# Mutating a nanobody against a plant BAH domain

The starting design was a 113-residue nanobody aimed at a BAH domain-containing protein from Streptophytina.

Target: MLYACGGVAVGDCVLMRPAESEKPPYVARVEKIEADHRNNVRVRVRWYYRPEESIGGRRQFHGAKELFLSDHYDVQSAHTIEGKCTVHSFKNYTKLENVGAEDYFCRFEYKAATGGFTPDRVAVYCKCEMPYNPDDLMVQCEGCKDWQVISAVLSCSAPLCCYSDDYKPLATLV

Starting nanobody: QVQLVESGGGLVQPGRSLRLSCAASGYTVSLYYNAWYRQAPGKQRELVASINGRDTTDYADSVKGRFTISRDNGKNTVYLQMNSLKPEDTAVYYCNVDWDEYWGQGTQVTVSS

The two are predicted to dock like this:
């Protein structure tokens, strides 16, 4: 029997109140909903991690709304659900005209025990050879069609500015 | 293979304390949902306390303020500290992990004068 609670269904992404009031809400995908014999509703979830919650921490190229889909499943009271949210693919996120408070994106799966990512390689841009941070303002170079962070354009006028090693292992990024 | 071994039960007088332990193997208690349930004769098994991988705790109303769930990650063990015990706390107490998936064999707690 499928239960719904406040319009929440299996497959939805939700914001969940943390035990510590100073923390931002946890983000999870609802995998299962059940009521116990006392009608207390519990959810099995798959956690999204904020970069700050990961072993490697937040890196410069992580967007403010970036999440990692973890392999960490858990159980939580449905009472902690504060609302729904949308976790977009990276491609769809970059197409949004307006990023709302409930909009997030995910481009990596995260192994909670080891800190590993899938994929373990990512496209890099600009002469800094870093992954695209969607919060950065970028322009496309007219010559090579590669994307540049605005601040780097002021110092980049040569073919190296348009250099593209399109793919690097995550483990090698600083 | 997950194995759960409960211990710490016994016969005690009302108002006294006990600490139950659930030693786990094949399962990492710090990452996942852990719970204590109890079942008195002729009654349904009921949730007593739980703690999950985000450290969210939940308690049955009848034990709030008296019982505390905790864990020791170094020993891979979940605890239930039971203070101010009452005769109505008499039951077999079960350790549970991963929501109904794995259960211990139970430990008897009897509170009587």
């Amino acid at each position: 029997m499928l239960y719904a609670c406040g319009g929440v269904a299996v497959g939805d992404c939700v914001l969940m109140r943390p035990a510590e009031s100073e923390k931002p809400p946890y983000v999870a995908r609802v995998e299962k909903i059940e009521a116990d014999h006392r009608n207390n509703v519990r959810v099995r979830v798959r956690w999204y991690y904020r970069p700050e919650e990961s072993i490697g921490g937040r890196r410069q190229f992580h967007g403010a709304k970036e999440l990692f889909l973890s392999d960490h499943y858990d159980v939580q009271s449905a009472h902690t659900i504060e609302g729904k949210c949308t976790v977009h693919s990276f491609k769809n996120y970059t197409k949004l005209e307006n990023v709302g408070a409930e909009d997030y994106f995910c481009r990596f799966e995260y192994k909670a025990a080891t800190g590993g990512f899938t994929p373990d390689r990512v496209a890099v841009y600009c002469k800094c050879e870093m992954p695209y941070n969607p919060d950065d303002l970028m322009v496309q170079c007219e010559g090579c069609k590669d994307w540049q962070v605005i601040s780097a354009v002021l110092s980049c006028s040569a073919p190296l500015c348009c250099y593209s090693d399109d793919y690097k292992p995550l483990a090698t990024l600083v | 293979q997950v194995q759960l071994v409960e211990s710490g039960g016994g016969l005690v007088q009302p108002g006294r304390s006990l600490r139950l332990s659930c030693a786990a193997s094949g399962y990492t208690v710090s990452l996942y949902y852990n719970a204590w349930y109890r079942q008195a004769p002729g009654k349904q098994r009921e949730l007593v306390a739980s703690i999950n991988g985000r450290d969210t705790t939940d308690y049955a109303d009848s034990v709030k303020g008296r019982f505390t769930i905790s864990r020791d990650n170094g020993k891979n063990t979940v605890y239930l500290q039971m203070n101010s015990l009452k005769p109505e706390d008499t039951a077999v107490y079960y350790c549970n992990v991963d929501w109904d998936e794995y259960w211990g064999q139970g430990t008897q707690v009897t509170v009587s004068s």

Numbering runs sequentially along each chain, with no antibody scheme. All structures and binding changes here were computed, not measured.

In CDR1, L31 and Y33 made backbone hydrogen bonds to target H72 and D74, while Y33 and framework Y37 bonded to target R42. In CDR2, N52 and G53 met target D74, and R54 lay against target Y26 and W47, salt-bridged to E53. In CDR3, D98 paired with target R44 and W99 rested nearby.

Each round was compared with the best design so far, called the reference.

## Round 1: N34->V and D58->Y

Neither N34 in CDR1 nor D58 in CDR2 touched the target consistently. Together, the mutations were predicted to strengthen binding, and this became the reference.

V34 still made no steady contact, but Y58 settled against target S77 and H79. The hydrogen bonds to target R42 disappeared. The ring's greater reach plausibly explained the gain, although neither mutation was tested alone.

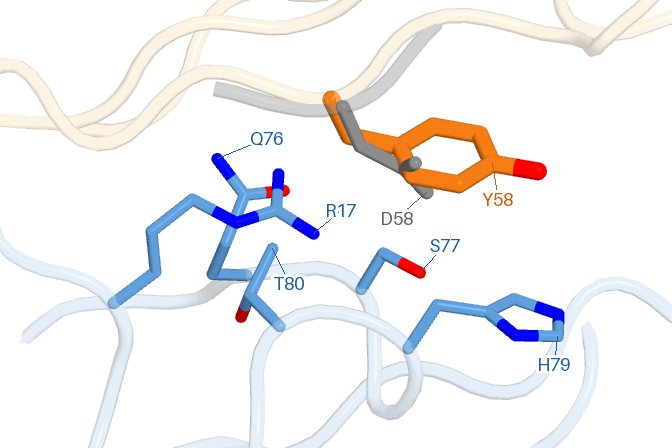
D58->Y near target S77, H79 and T80, with the old binder laid onto the new pose, the old side chain gray, the new orange and target residues blue. Each close-up shows one of several predicted models, with close polar atoms joined by dashes; only those that persist from model to model count as bonds in the text.

## Round 2: D55->S

D55 in CDR2 only grazed target A19. Serine was expected to hurt badly, so the reference stood.

No reliable binding pose emerged, which so faint a contact did not explain.

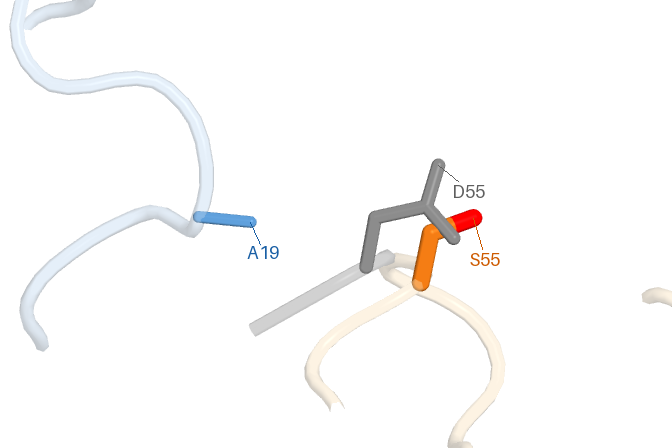
D55->S beside target A19.

## Round 3: T56->I

T56 in CDR2 rested on target R17 and T80, bonding to the R17 backbone and, through its own backbone, to Q76. Isoleucine was expected to help and was carried forward.

I56 kept the Q76 bond and packed against target Y26, W47, Q76 and T80. Covering that aromatic patch with a larger nonpolar side chain probably outweighed losing the hydroxyl.

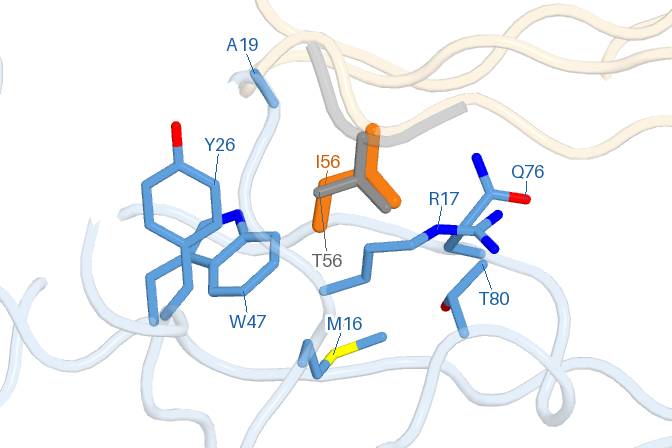
T56->I among target R17, Y26, W47, Q76 and T80.

## Round 4: R54->W and W99->K

R54 lay against target Y26, W47 and Y49 and salt-bridged to E53. W99 covered target E34, A35, D36 and R42. The pair was predicted to weaken binding severely and was dropped.

The model found no convincing pose. Tryptophan could not supply the salt bridge, and lysine lacked a broad ring, so either could have been responsible.

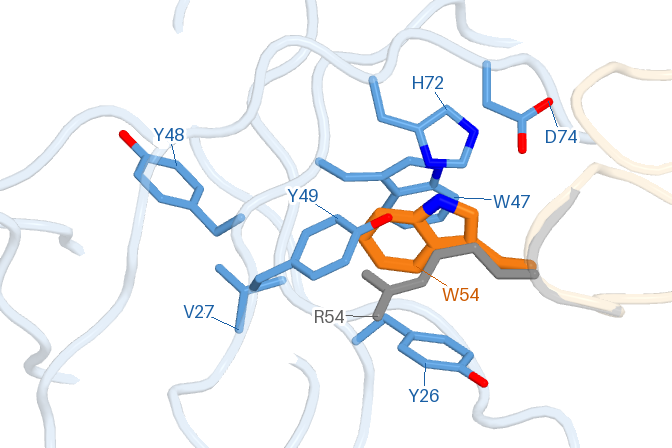
R54->W near target Y26, W47 and Y49, with the variant laid onto the earlier pose.

## Round 5: Y33->H and N52->L

Y33 lay on target V75 and Q76, with its backbone bonded to D74. N52 touched target D74 and hydrogen-bonded to the V75 backbone. These mutations were expected to hurt greatly and were discarded.

The nanobody could not be placed with confidence. Leucine has no polar group to satisfy a strand's backbone, and histidine offers less nonpolar surface than tyrosine; both may have mattered.

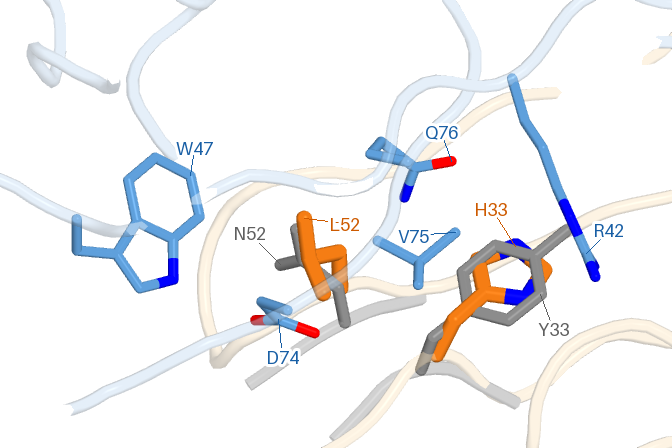
Y33->H and N52->L along target D74, V75 and Q76, with the variant laid onto the earlier pose.

## Round 6: W99->F

W99 in CDR3 still covered target E34, A35, D36 and R42. Phenylalanine left predicted binding about the same, and the reference kept tryptophan.

F99 touched the same residues, suggesting that a smaller ring sufficed. Target R38 traded a salt bridge with nanobody E46 for contacts with nanobody Q44 and R45.

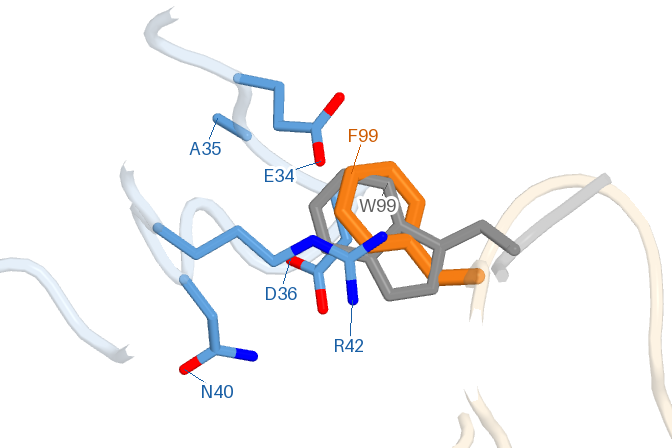
W99->F against target E34, A35, D36 and R42.

## Round 7: V29->I and Y58->D

V29 in CDR1 had no steady target contact, while Y58 leaned on target S77 and H79. A large weakening of binding was predicted, so neither mutation stayed.

D58 hydrogen-bonded to target H79, but the ring's packing was gone, as was nanobody Y33's backbone bond to target D74. This fitted a preference for tyrosine at 58, though I29, still without steady contact, could have disturbed CDR1.

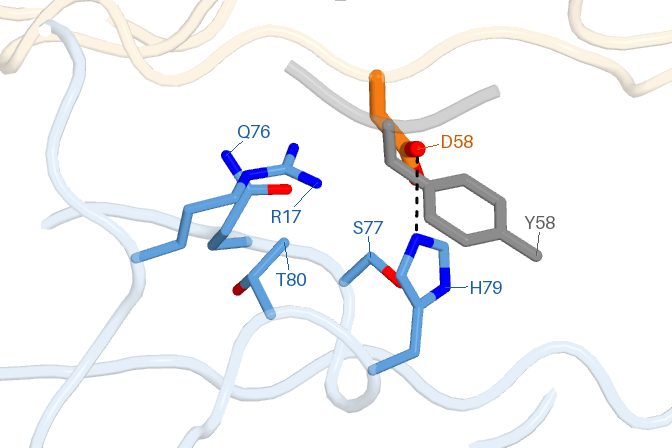
Y58->D near target S77, H79 and T80.

## Round 8: D55->G and I56->L

D55 brushed target A19, and I56 sat against target Y26, W47, Q76 and T80. The combination was expected to hurt and was set aside.

G55 made no steady contact. L56 retained target Y26, W47 and the Q76 bond, but its packing shifted from Q76 and T80 to M16, R17 and P18. Nanobody T57 lost its backbone bond to target R17. Leucine's different branching or glycine's flexibility might have unsettled the loop.

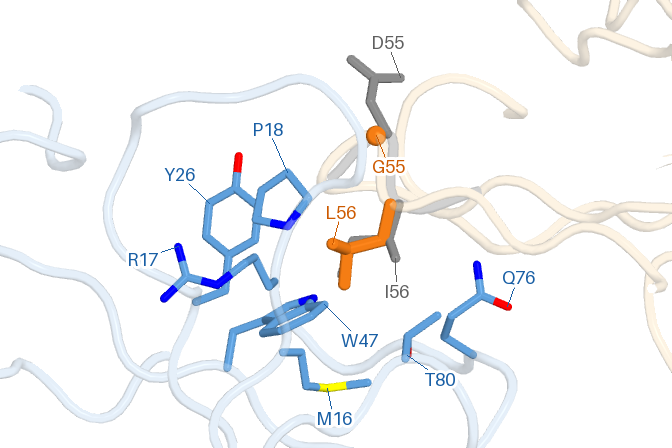
D55->G and I56->L near target M16, R17, P18, Y26 and W47.

## Round 9: I51->V

I51 in CDR2 scarcely reached target Q76. Trimming it to valine was predicted to weaken binding sharply, leaving the reference unchanged.

V51 made the same marginal contact. Farther away, nanobody E46 lost its salt bridge to target R38, and W99 slipped off target E34 and A35. Position 51 usually faces a nanobody's core, so poorer internal support was a possible cause.

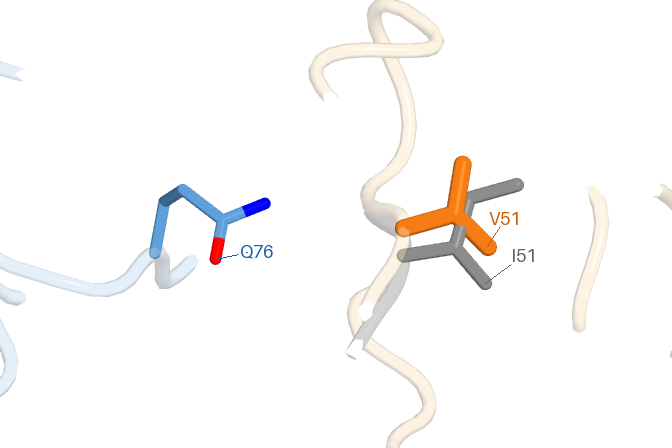
I51->V beside target Q76.

## Round 10: Y33->F and D55->I

Y33 held the target's D74 to Q76 stretch, and D55 skimmed target A19. Stronger binding was predicted for this pair, which became the new reference.

F33 preserved tyrosine's contacts, and I55 only brushed target P18. Nanobody L31 and Y32 gained packing on target H72, while I56 gained target P18 and lost Y26. Backbone bonds from nanobody R54 and T57 to target Y26 and R17 disappeared. The benefit may have come from a subtle reseating of the loops.

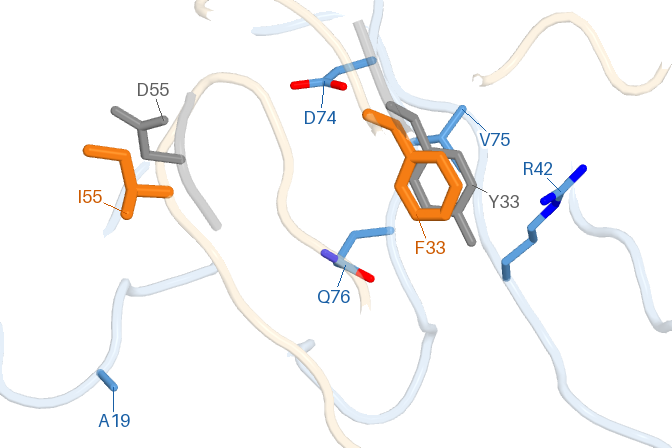
Y33->F and D55->I with target A19, D74, V75 and Q76.

## Round 11: L31->K and S50->H

L31 packed against target H72 and bonded to it through the backbone. S50 in CDR2 hydrogen-bonded to target Q76. Changing both was expected to hurt considerably, and the variant was dropped.

No dependable pose remained. Histidine may have crowded serine's small space, or lysine may have suited the target's H72 poorly.

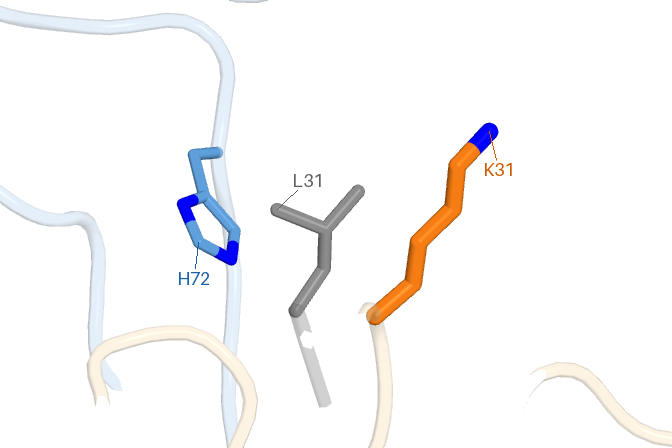
L31->K beside target H72.

## Round 12: F33->Y

F33 lay on target V75 and Q76, with its backbone bonded to D74. Restoring tyrosine was expected to make little difference, so F33 stayed.

The ring's contacts were unchanged, and nanobody I55 gained a backbone bond with target A19. The hydroxyl seemed unimportant, pointing to D55->I as the likelier source of round 10's gain.

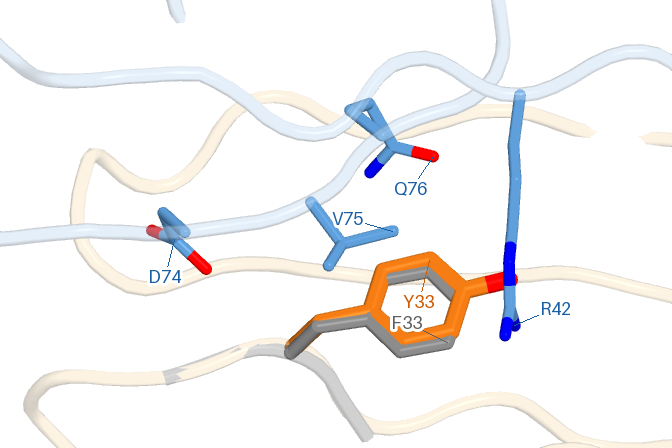
F33->Y against target D74, V75 and Q76.

## Round 13: L31->R and R54->S

L31 held target H72. R54 rested on target Y26, W47 and Y49, bonded to the Y48 backbone and paired with E53. Binding was predicted to weaken drastically, and both mutations were rejected.

The pose became uncertain. Serine would have surrendered arginine's reach and charge, though R31 could also have contributed.

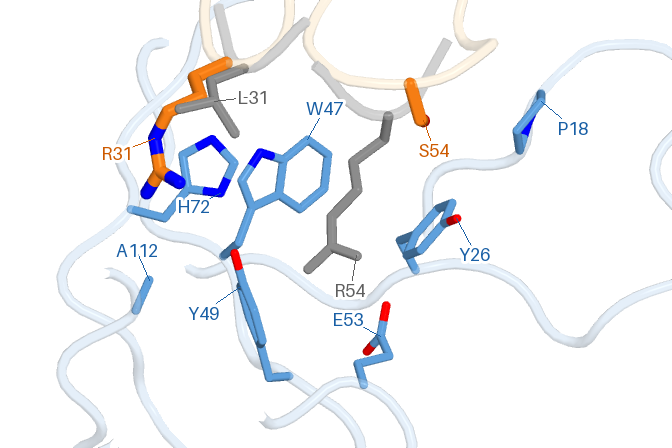
L31->R and R54->S near target Y26, W47, E53 and H72, with the variant laid onto the earlier pose.

## Round 14: G53->A and R54->V

G53 made a backbone bond to target D74, beside R54 in its aromatic pocket. The double mutation was expected to hurt severely and went no further.

No credible pose was found. Alanine may have strained a turn suited to glycine, while valine could not have reached target E53.

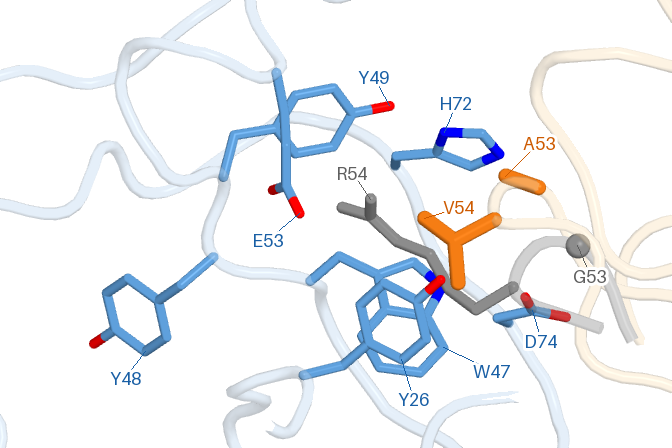
G53->A and R54->V near target Y26, W47, E53 and D74.

## Round 15: R54->Q

Here R54, with its aromatic packing and salt bridge to target E53, was changed alone. Glutamine was predicted to weaken binding greatly, so the reference held.

Again the pose was unresolved. Hydrogen bonding alone apparently could not replace a long, positively charged side chain among aromatic rings, consistent with every other substitution at 54.

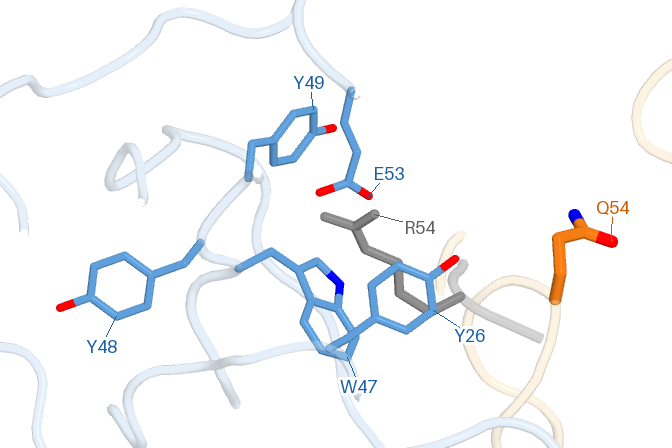
R54->Q near target Y26, W47, Y49 and E53, with the variant laid onto the earlier pose.

## What this target wants from a binder

The best design came from round 10 and carried Y33->F, N34->V, D55->I, T56->I and D58->Y. It was predicted to bind far more strongly than the start, with a confidently modelled interface.

Final nanobody: QVQLVESGGGLVQPGRSLRLSCAASGYTVSLYFVAWYRQAPGKQRELVASINGRIITYYADSVKGRFTISRDNGKNTVYLQMNSLKPEDTAVYYCNVDWDEYWGQGTQVTVSS

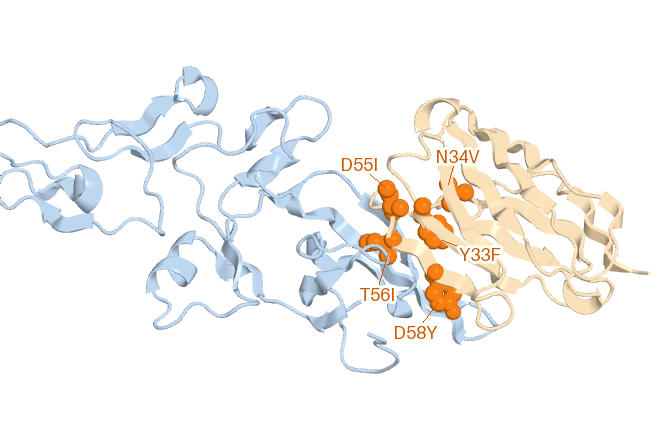
The final complex, with the target pale blue, the nanobody pale orange and side chains differing from the start as orange spheres.

The predictions favored an interface centered on CDR2: arginine at 54 for the target's aromatic pocket and E53, isoleucine at 56 against target W47 and T80, and tyrosine at 58 over target S77 and H79. Isoleucine was also favored at 51 and probably 55, despite little direct contact.

Along the target's H72 to Q76 stretch, they favored phenylalanine or tyrosine at nanobody position 33, with Y32 packing alongside. They also supported keeping L31, small polar S50 and N52, and G53, although those were only changed in pairs. Position 99 accepted either tryptophan or phenylalanine.

The predictions argued against replacing R54, shortening I51 or putting serine at 55, and less conclusively against aspartate at 58 or a positive charge at 31.